Target, a bacterial thioesterase: MFDDAAYHMLYSVFGWTGSSDNENRIAWADVQHTIDYKAEVSAGDILEIEAKLTKIGNKSITIYYEMKNIGNNEVAATLQVISVLFDLQTRESVVISEDLKDLASKHFR

Starting binder, a nanobody: QVQLVESGGGLVQPGRSLRLSCAASGYTLSNSLIAWYRQAPGKQRELVASIFGNFPPYYADSVKGRFTISRDNGKNTVYLQMNSLKPEDTAVYYCNVALINYWGQGTQVTVSS

Modelled complex:
Amino acid sequence: MFDDAAYHMLYSVFGWTGSSDNENRIAWADVQHTIDYKAEVSAGDILEIEAKLTKIGNKSITIYYEMKNIGNNEVAATLQVISVLFDLQTRESVVISEDLKDLASKHFR
Amino acid sequence: QVQLVESGGGLVQPGRSLRLSCAASGYTLSNSLIAWYRQAPGKQRELVASIFGNFPPYYADSVKGRFTISRDNGKNTVYLQMNSLKPEDTAVYYCNVALINYWGQGTQVTVSS
Repeated sequence: MFDDAAYHMLYSVFGWTGSSDNENRIAWADVQHTIDYKAEVSAGDILEIEAKLTKIGNKSITIYYEMKNIGNNEVAATLQVISVLFDLQTRESVVISEDLKDLASKHFR
Repeated sequence: QVQLVESGGGLVQPGRSLRLSCAASGYTLSNSLIAWYRQAPGKQRELVASIFGNFPPYYADSVKGRFTISRDNGKNTVYLQMNSLKPEDTAVYYCNVALINYWGQGTQVTVSS
């Protein structure tokens, strides 16, 4: 049985990028989540999440997350998220600027 | 309308600390990629640190271990804690909301004896 708390934390943290931004005109909208559960997580385990930008497209990015159990250094779960840059007023996708691509590649490397 | 206000700069001696603040109105910072940049006289603007959600922060190599970026969502404010300041940290520091390419006015940090 997978640990539902770890799943909900992963999903909540990584799936939040676009849906709560009604105040912001331009936002990331998550269009695909792929979760892979590698190992069970017990109550009291300490988890660390690492993120890596694996792809940057014209209007999308793909970020790979890895949740590690610090106590045994094992990967507990992985998450791949594909997000599209979106104008919330026009409801159309937006081309990612070169400056934003550069910052994102450094931040999520 | 969006406003970013940097504060906390000043003149300090080498080895001292400062905490910079970037307070936002008209834009929610909690799920935004926020960056601190700096520009010294005669140099190009350079990325110092960035923060996004609960992801690990990014730091430029020149500031790793000395600077810490953080966010207070209740105050809609991003901070840059700068410890062990060096003369080469002297610059105008800018807060940037990457998604909308919006910049504050900057705050001067001068590290000198």

The site spans helical and strand surfaces of the target. The binder's L33, A35, L47, S50 and Y58 face the target helix bearing L103, K106 and H107. Binder CDR2 reaches the target's A51, Y65 and F108, CDR3 lies against the strand bearing I26 and W28, and CDR1 meets W16 and the loop at E23 and N24. Residues are numbered sequentially along each chain, not by an antibody scheme. All structures and outcomes here are model predictions, and none has been tested by experiment.

Round 1 makes L33I/S50R. Binder L33 rests on target L103 and H107, and binder S50 hydrogen bonds to that histidine. All told, the variant is predicted to bind more weakly. It has no reliable pose from which to read contacts. Arginine may be too long for the space serine fills, though the branched isoleucine could also contribute.

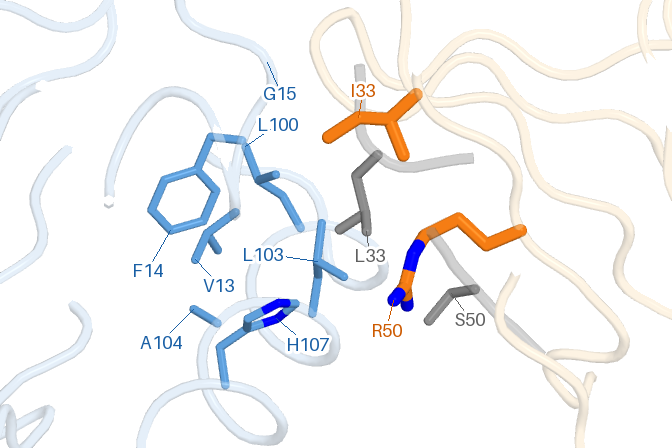
L33I/S50R near target L103 and H107, with old side chains gray, new ones orange and target residues blue. Each close-up shows one of several predicted models, with close polar atoms joined by dashes; only those that persist from model to model count as bonds in the text.

Round 2 tries S50D/F55Y, changing the binder's partner for target H107 and a CDR2 ring that lies against target A51, Y65 and F108. Introducing the pair is expected to lower binding, and the model cannot place the binder with confidence. Both substitutions add polarity, which may be costly if those groups are shielded from water without a partner.

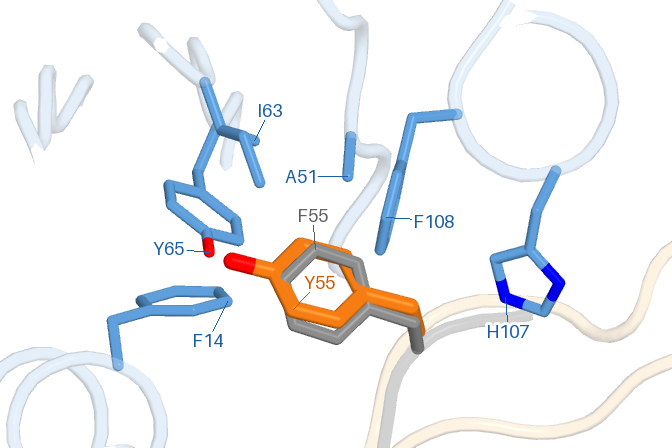
F55Y laid onto the earlier pose, with target A51, Y65 and F108.

Round 3 combines S50V/L99I. Alongside the serine at target H107, it replaces a CDR3 leucine that touches target I26, W28 and L85. The result is a predicted loss of affinity, with no dependable pose. Valine cannot make the serine's side-chain hydrogen bond, a plausible cause, but the effect of isoleucine is not separable.

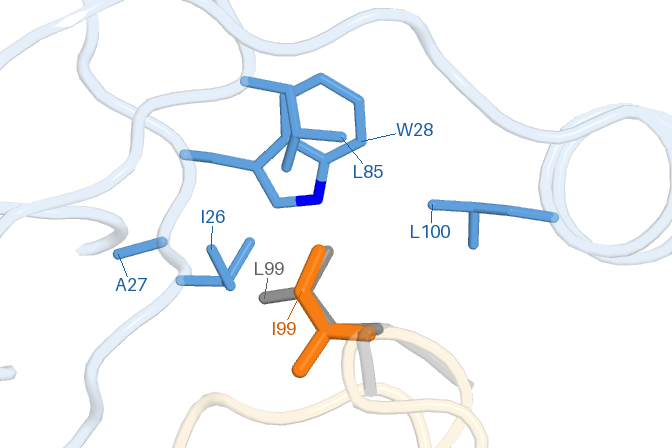
L99I laid onto the earlier pose, with target I26, W28 and L85.

Round 4 makes N31F/S50R/L99V, altering the binder's contacts with target W16, H107 and the I26/W28 strand, respectively. Carrying these, the binder is impaired in predicted binding, and its placement is uncertain. S50R has now fared poorly with different companions, which casts suspicion on the arginine without proving it responsible.

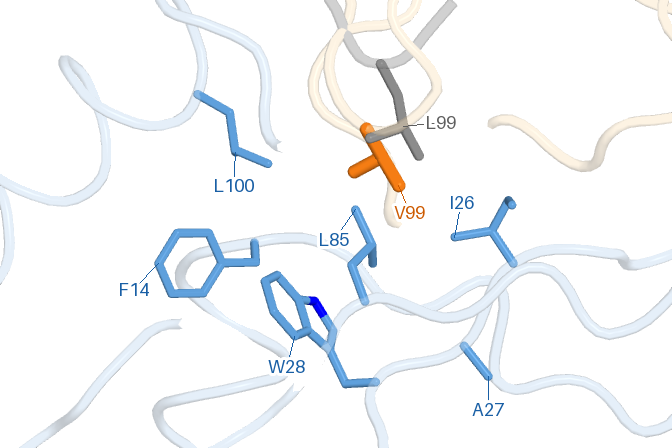
L99V beside target I26, W28 and L85.

Round 5 tries N31F/I51V/I100T. Binder N31 lies against target W16, I51 grazes target H107, and I100 leans on target I26. In a word, the prediction is worse, and no convincing pose emerges. Threonine offers I26 less nonpolar surface, and phenylalanine may crowd the region around W16. Either could matter.

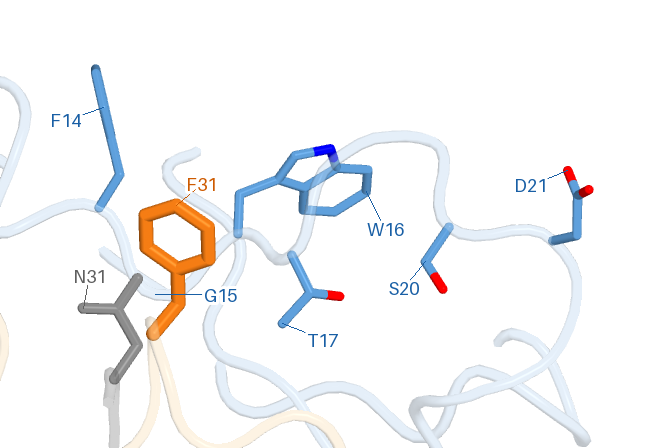
N31F near target G15, W16 and T17.

Round 6 changes CDR1 with Y27H/N31T, whose original residues touch target N24 and W16. According to the prediction, the binder is about as good at holding the target as before. The pose shifts: binder H27 meets target T17, the backbone of T31 bonds to target S12, and L99 gains target G15. Binder T28 loses its hydrogen bonds to target E23 and N24, as does P56 to H107. Gains and losses seem to cancel, and the starting design stays the best so far.

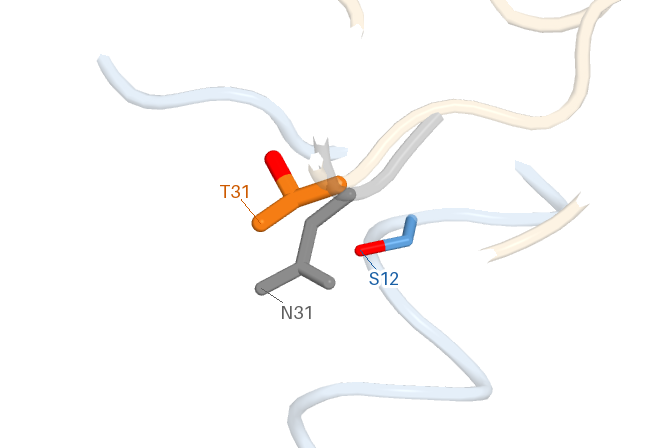
N31T near target S12, with the old binder laid onto the new pose.

Round 7 makes Y27K/I51T/P56H. Binder Y27 touches target N24, I51 brushes target H107, and the P56 backbone bonds to H107. Overall, the variant is predicted to bind much as before and is not kept. In a shifted pose, binder K27 forms a salt bridge with target D21, while T51 and H56 only skim H107. The new ion pair may merely offset the loss of binder T28's hydrogen bonds and of L99's contact with target I26.

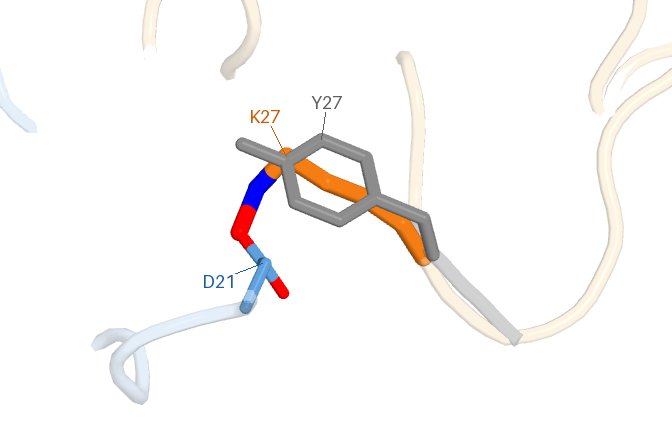
Y27K near target D21, with the old binder laid onto the new pose.

Round 8 tries I51L/A98W. Binder I51 lies at the edge of target H107, and A98 just reaches target L100 and L103. These substitutions are expected to lower binding, and they leave the pose unresolved. A light contact need not mean spare room, and tryptophan may be too large beside the helix.

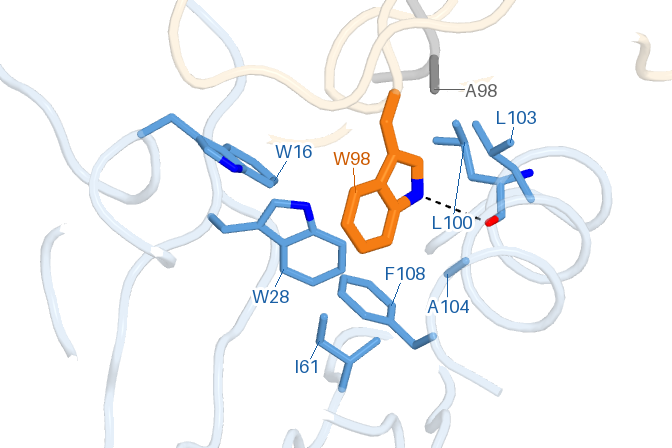
A98W among target W28, L100 and L103.

Round 9 combines L33Y/Y59W. Binder L33 touches target L103 and H107, whereas Y59 has no lasting contact. Predicted affinity is about level, so neither substitution is retained. Binder Y33 spreads over target L100, L103, A104 and H107 and bonds to the backbone of L103 and A104, while W59 stays off the target. Binder F52 trades target H107 for W28, and L99 gains target L100. Position 33 apparently has room for a ring, but more contacts need not improve a design.

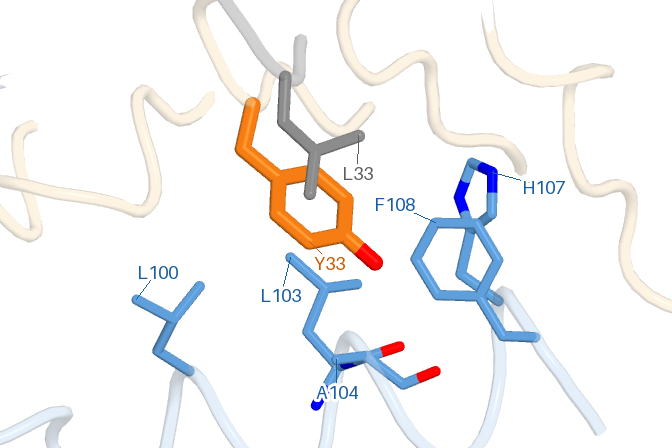
L33Y against target L100, L103, A104 and H107.

Round 10 replaces adjacent CDR2 prolines with P56S/P57T. The first bonds to target H107 through its backbone, and the second hardly reaches it. With both changes, the binder is essentially unchanged in predicted binding, and the starting design still stands. Binder S56 keeps the backbone bond and adds one from its side chain, T57 remains marginal, and F55 gains target I49. Greater loop flexibility may cancel these benefits.

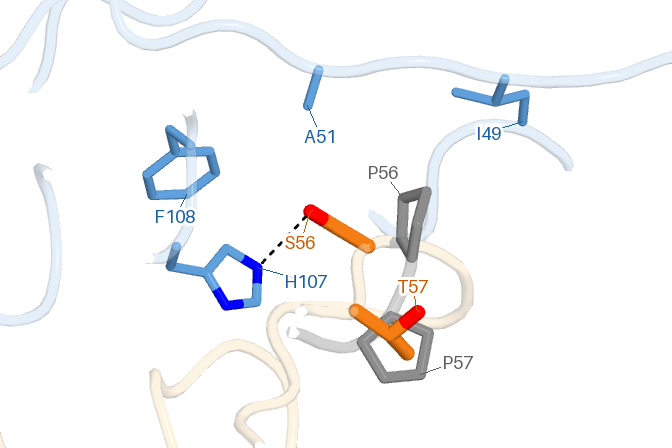
P56S/P57T near target I49, H107 and F108.

Round 11 makes S50N/F55L/Y58R. Binder S50 bonds to target H107, F55 touches target A51, Y65 and F108, and Y58 covers target K106 and H107. The computed verdict, in a word, is worse, with no trustworthy pose. Two aromatic surfaces are removed at once, and arginine would bring positive charge near target K106, so several explanations are available.

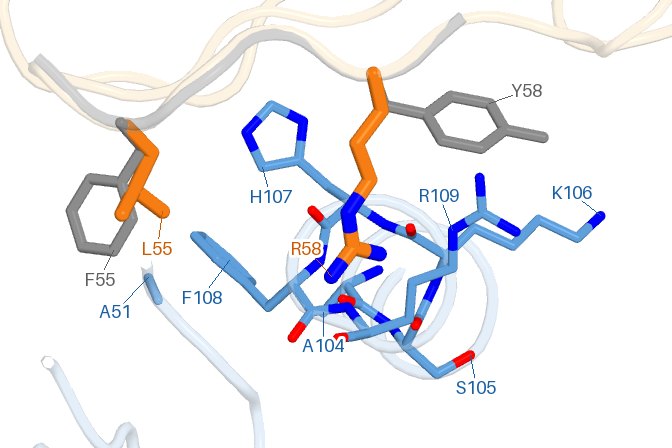
F55L/Y58R laid onto the earlier pose, with target A51, K106, H107 and F108.

Round 12 tries S50H/F55L, changing the same contacts at binder positions 50 and 55 while leaving Y58 alone. The prediction makes this binder worse at holding the target, again without a settled pose. Y58R is thus not needed for a loss. Histidine can form hydrogen bonds, as can asparagine, but either may be too bulky to stand in for serine, and leucine may cover the target less well than a ring.

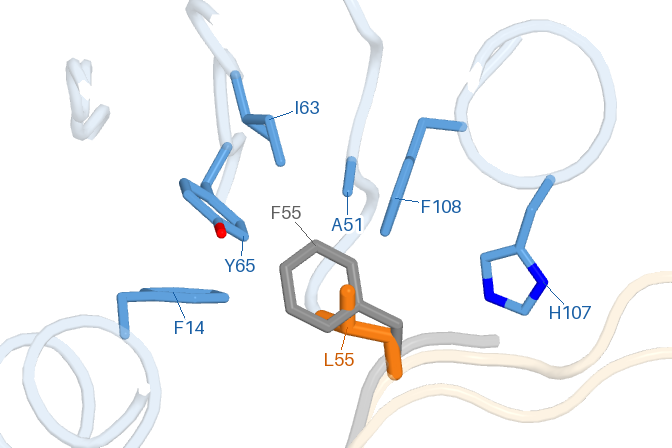
F55L laid onto the earlier pose, with target A51, Y65 and F108.

Round 13 combines T28I/G53F/L99D. Binder T28 bonds to target E23 and, through its backbone, N24. G53 has no stable contact, and L99 lies on target I26, W28 and L85. All told, the variant is predicted to bind far more strongly, and it becomes the best design so far. Binder I28 keeps only the backbone bond, F53 meets target W16, and D99 hydrogen bonds to target W28. Binder Y27 gains a bond to the backbone of target I26, and F52 reaches target W28 and I61, although L33 leaves H107. Added aromatic packing and a polar partner for the tryptophan's ring NH could both help, but no substitution can be credited alone.

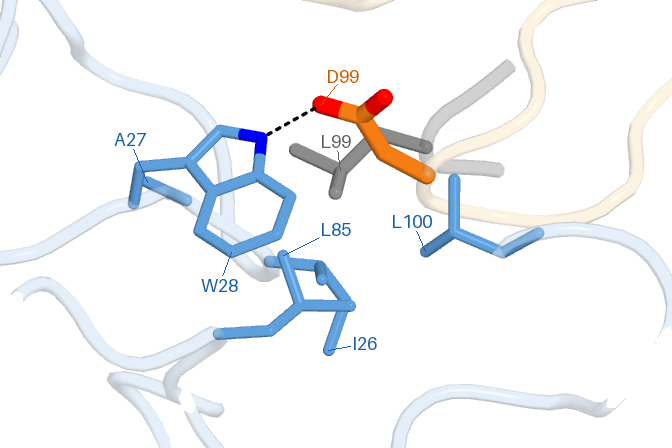
L99D beside target I26, W28 and L85.

Round 14 adds F55Y/A98S to this design. Binder F55 now rests on target A51, K52, I63 and F108, and A98 grazes target L100 and L103. Introducing the pair is expected to lower binding sharply. Binder Y55 lies instead on target Y65 and F108, while S98 still makes little contact. Binder F52 loses target I61, L33 exchanges target A104 for H107, and N54 bonds to the backbone of target S12. The tyrosine hydroxyl may displace the ring from its nonpolar seat, consistent with round 2, though neither round isolates it.

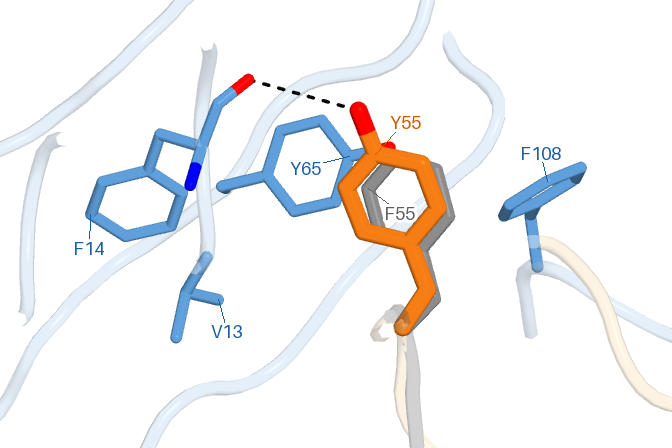
F55Y near target Y65 and F108, with the old binder laid onto the new pose.

Round 15 makes F52L/Y58R/A98P. Binder F52 touches target W28, I61 and F108, Y58 touches target K106 and H107, and A98 sits just within reach of the helix. The predicted loss of affinity is large, and no pose is credible. Removing the rings may strip away useful packing, while proline could distort the base of CDR3.

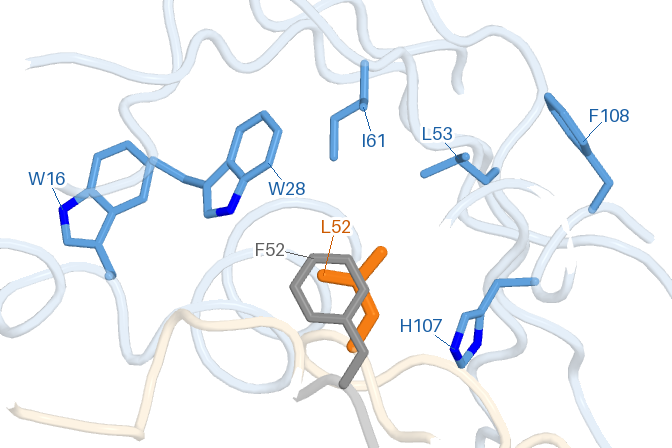
F52L among target W28, I61 and F108.

Round 16 tries G26Q/P56S. Binder G26 has no persistent contact, and P56 offers its backbone to target H107. Carrying the pair, the binder is improved in predicted binding, and both substitutions go forward. Binder Q26 brushes target N22 and N24, and S56 preserves the backbone bond. The pose shifts, bringing binder F52 onto target L53 and breaking I28's bond to target N24. Better seating of CDR2 may explain the gain, but P56S gave none alongside P57T in round 10, so the serine cannot simply take the credit.

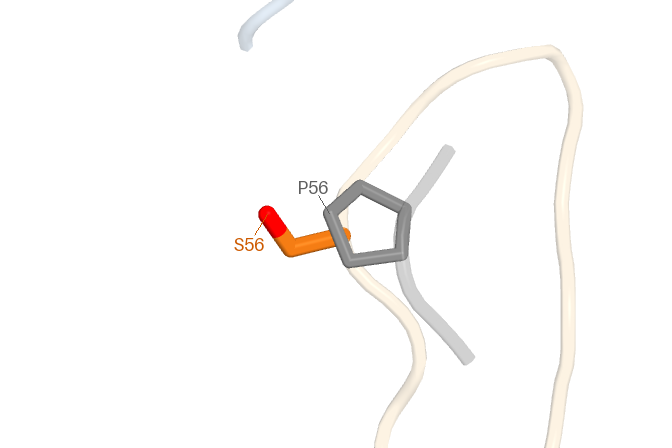
P56S, with no target residue close enough to be drawn.

Round 17 combines S50I/Y58I. Binder S50 still bonds to target H107, and Y58 lies against target K106. Put briefly, the prediction is far worse, and the binder has no reliable placement. Isoleucine supplies neither the serine's hydroxyl nor the tyrosine's flat face, and both may matter along this helix.

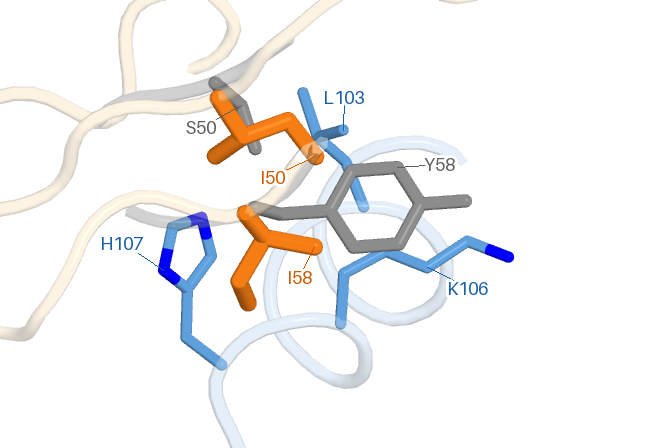
S50I/Y58I laid onto the earlier pose, with target L103, K106 and H107.

Round 18 makes I28T/S32N in CDR1, where neither residue currently holds a steady contact. According to the prediction, the binder is better at holding the target, and it becomes the best design so far. The restored binder T28 only grazes target N22, N32 has no regular partner, and A35 loses target L103. These contacts do not explain the gain. They do suggest that the isoleucine from round 13 is dispensable here.

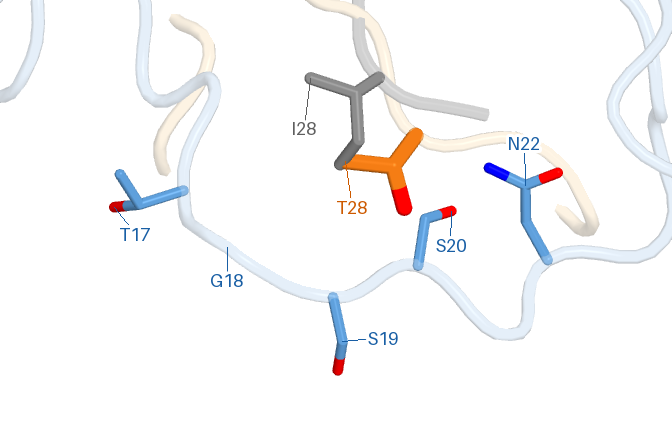
I28T near target S19, S20 and N22.

Round 19 tries F52L/F53M. Binder F52 now touches target W28, L53, I61, A104 and H107, and F53 lies on target W28, I61 and I63. Taken together, the substitutions are predicted to weaken binding greatly. Binder L52 retains only H107 and M53 only I63, while F55 loses H107 and A35 regains L103. The replacements are still nonpolar, so the loss probably reflects the breadth and shape of the rings they replace.

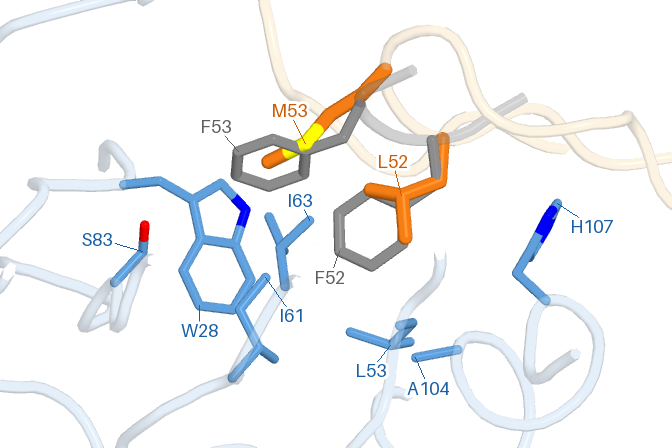
F52L/F53M among target W28, L53, I61, I63 and H107.

The best design overall comes from round 18 and carries G26Q/S32N/G53F/P56S/L99D. It is predicted to bind far better than the starting design, with a confidently modelled interface.

Final binder: QVQLVESGGGLVQPGRSLRLSCAASQYTLSNNLIAWYRQAPGKQRELVASIFFNFSPYYADSVKGRFTISRDNGKNTVYLQMNSLKPEDTAVYYCNVADINYWGQGTQVTVSS

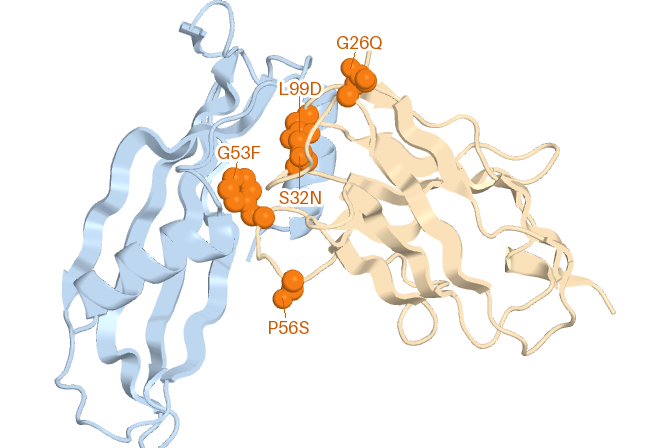
The final complex, with the target pale blue, the binder pale orange and side chains that differ from the start as orange spheres.

The predictions favor phenylalanines at binder positions 52, 53 and 55, covering the largely nonpolar target surface of W28, A51, L53, I61 and I63. Along the target helix, they favor a small hydroxyl at binder 50 and a backbone hydrogen bond from 56, both directed at H107. Binder L33 and L47 supply nonpolar contact with target L103, and Y58 lays a ring against target K106. On the strand, the favored arrangement has binder D99 bonding to target W28, Y27 bonding to the backbone of target I26, and I100 resting on that isoleucine. CDR1 contacts with the nearby target loop appear more negotiable.

The predictions argue against replacing binder S50, exchanging the rings at 52, 53, 55 or 58 for nonaromatic side chains, adding a hydroxyl at 55, placing phenylalanine at 31, or disturbing A98. Since every round changes several residues together, these preferences are inferred from combinations and are best supported where the same pattern recurs, as at position 50.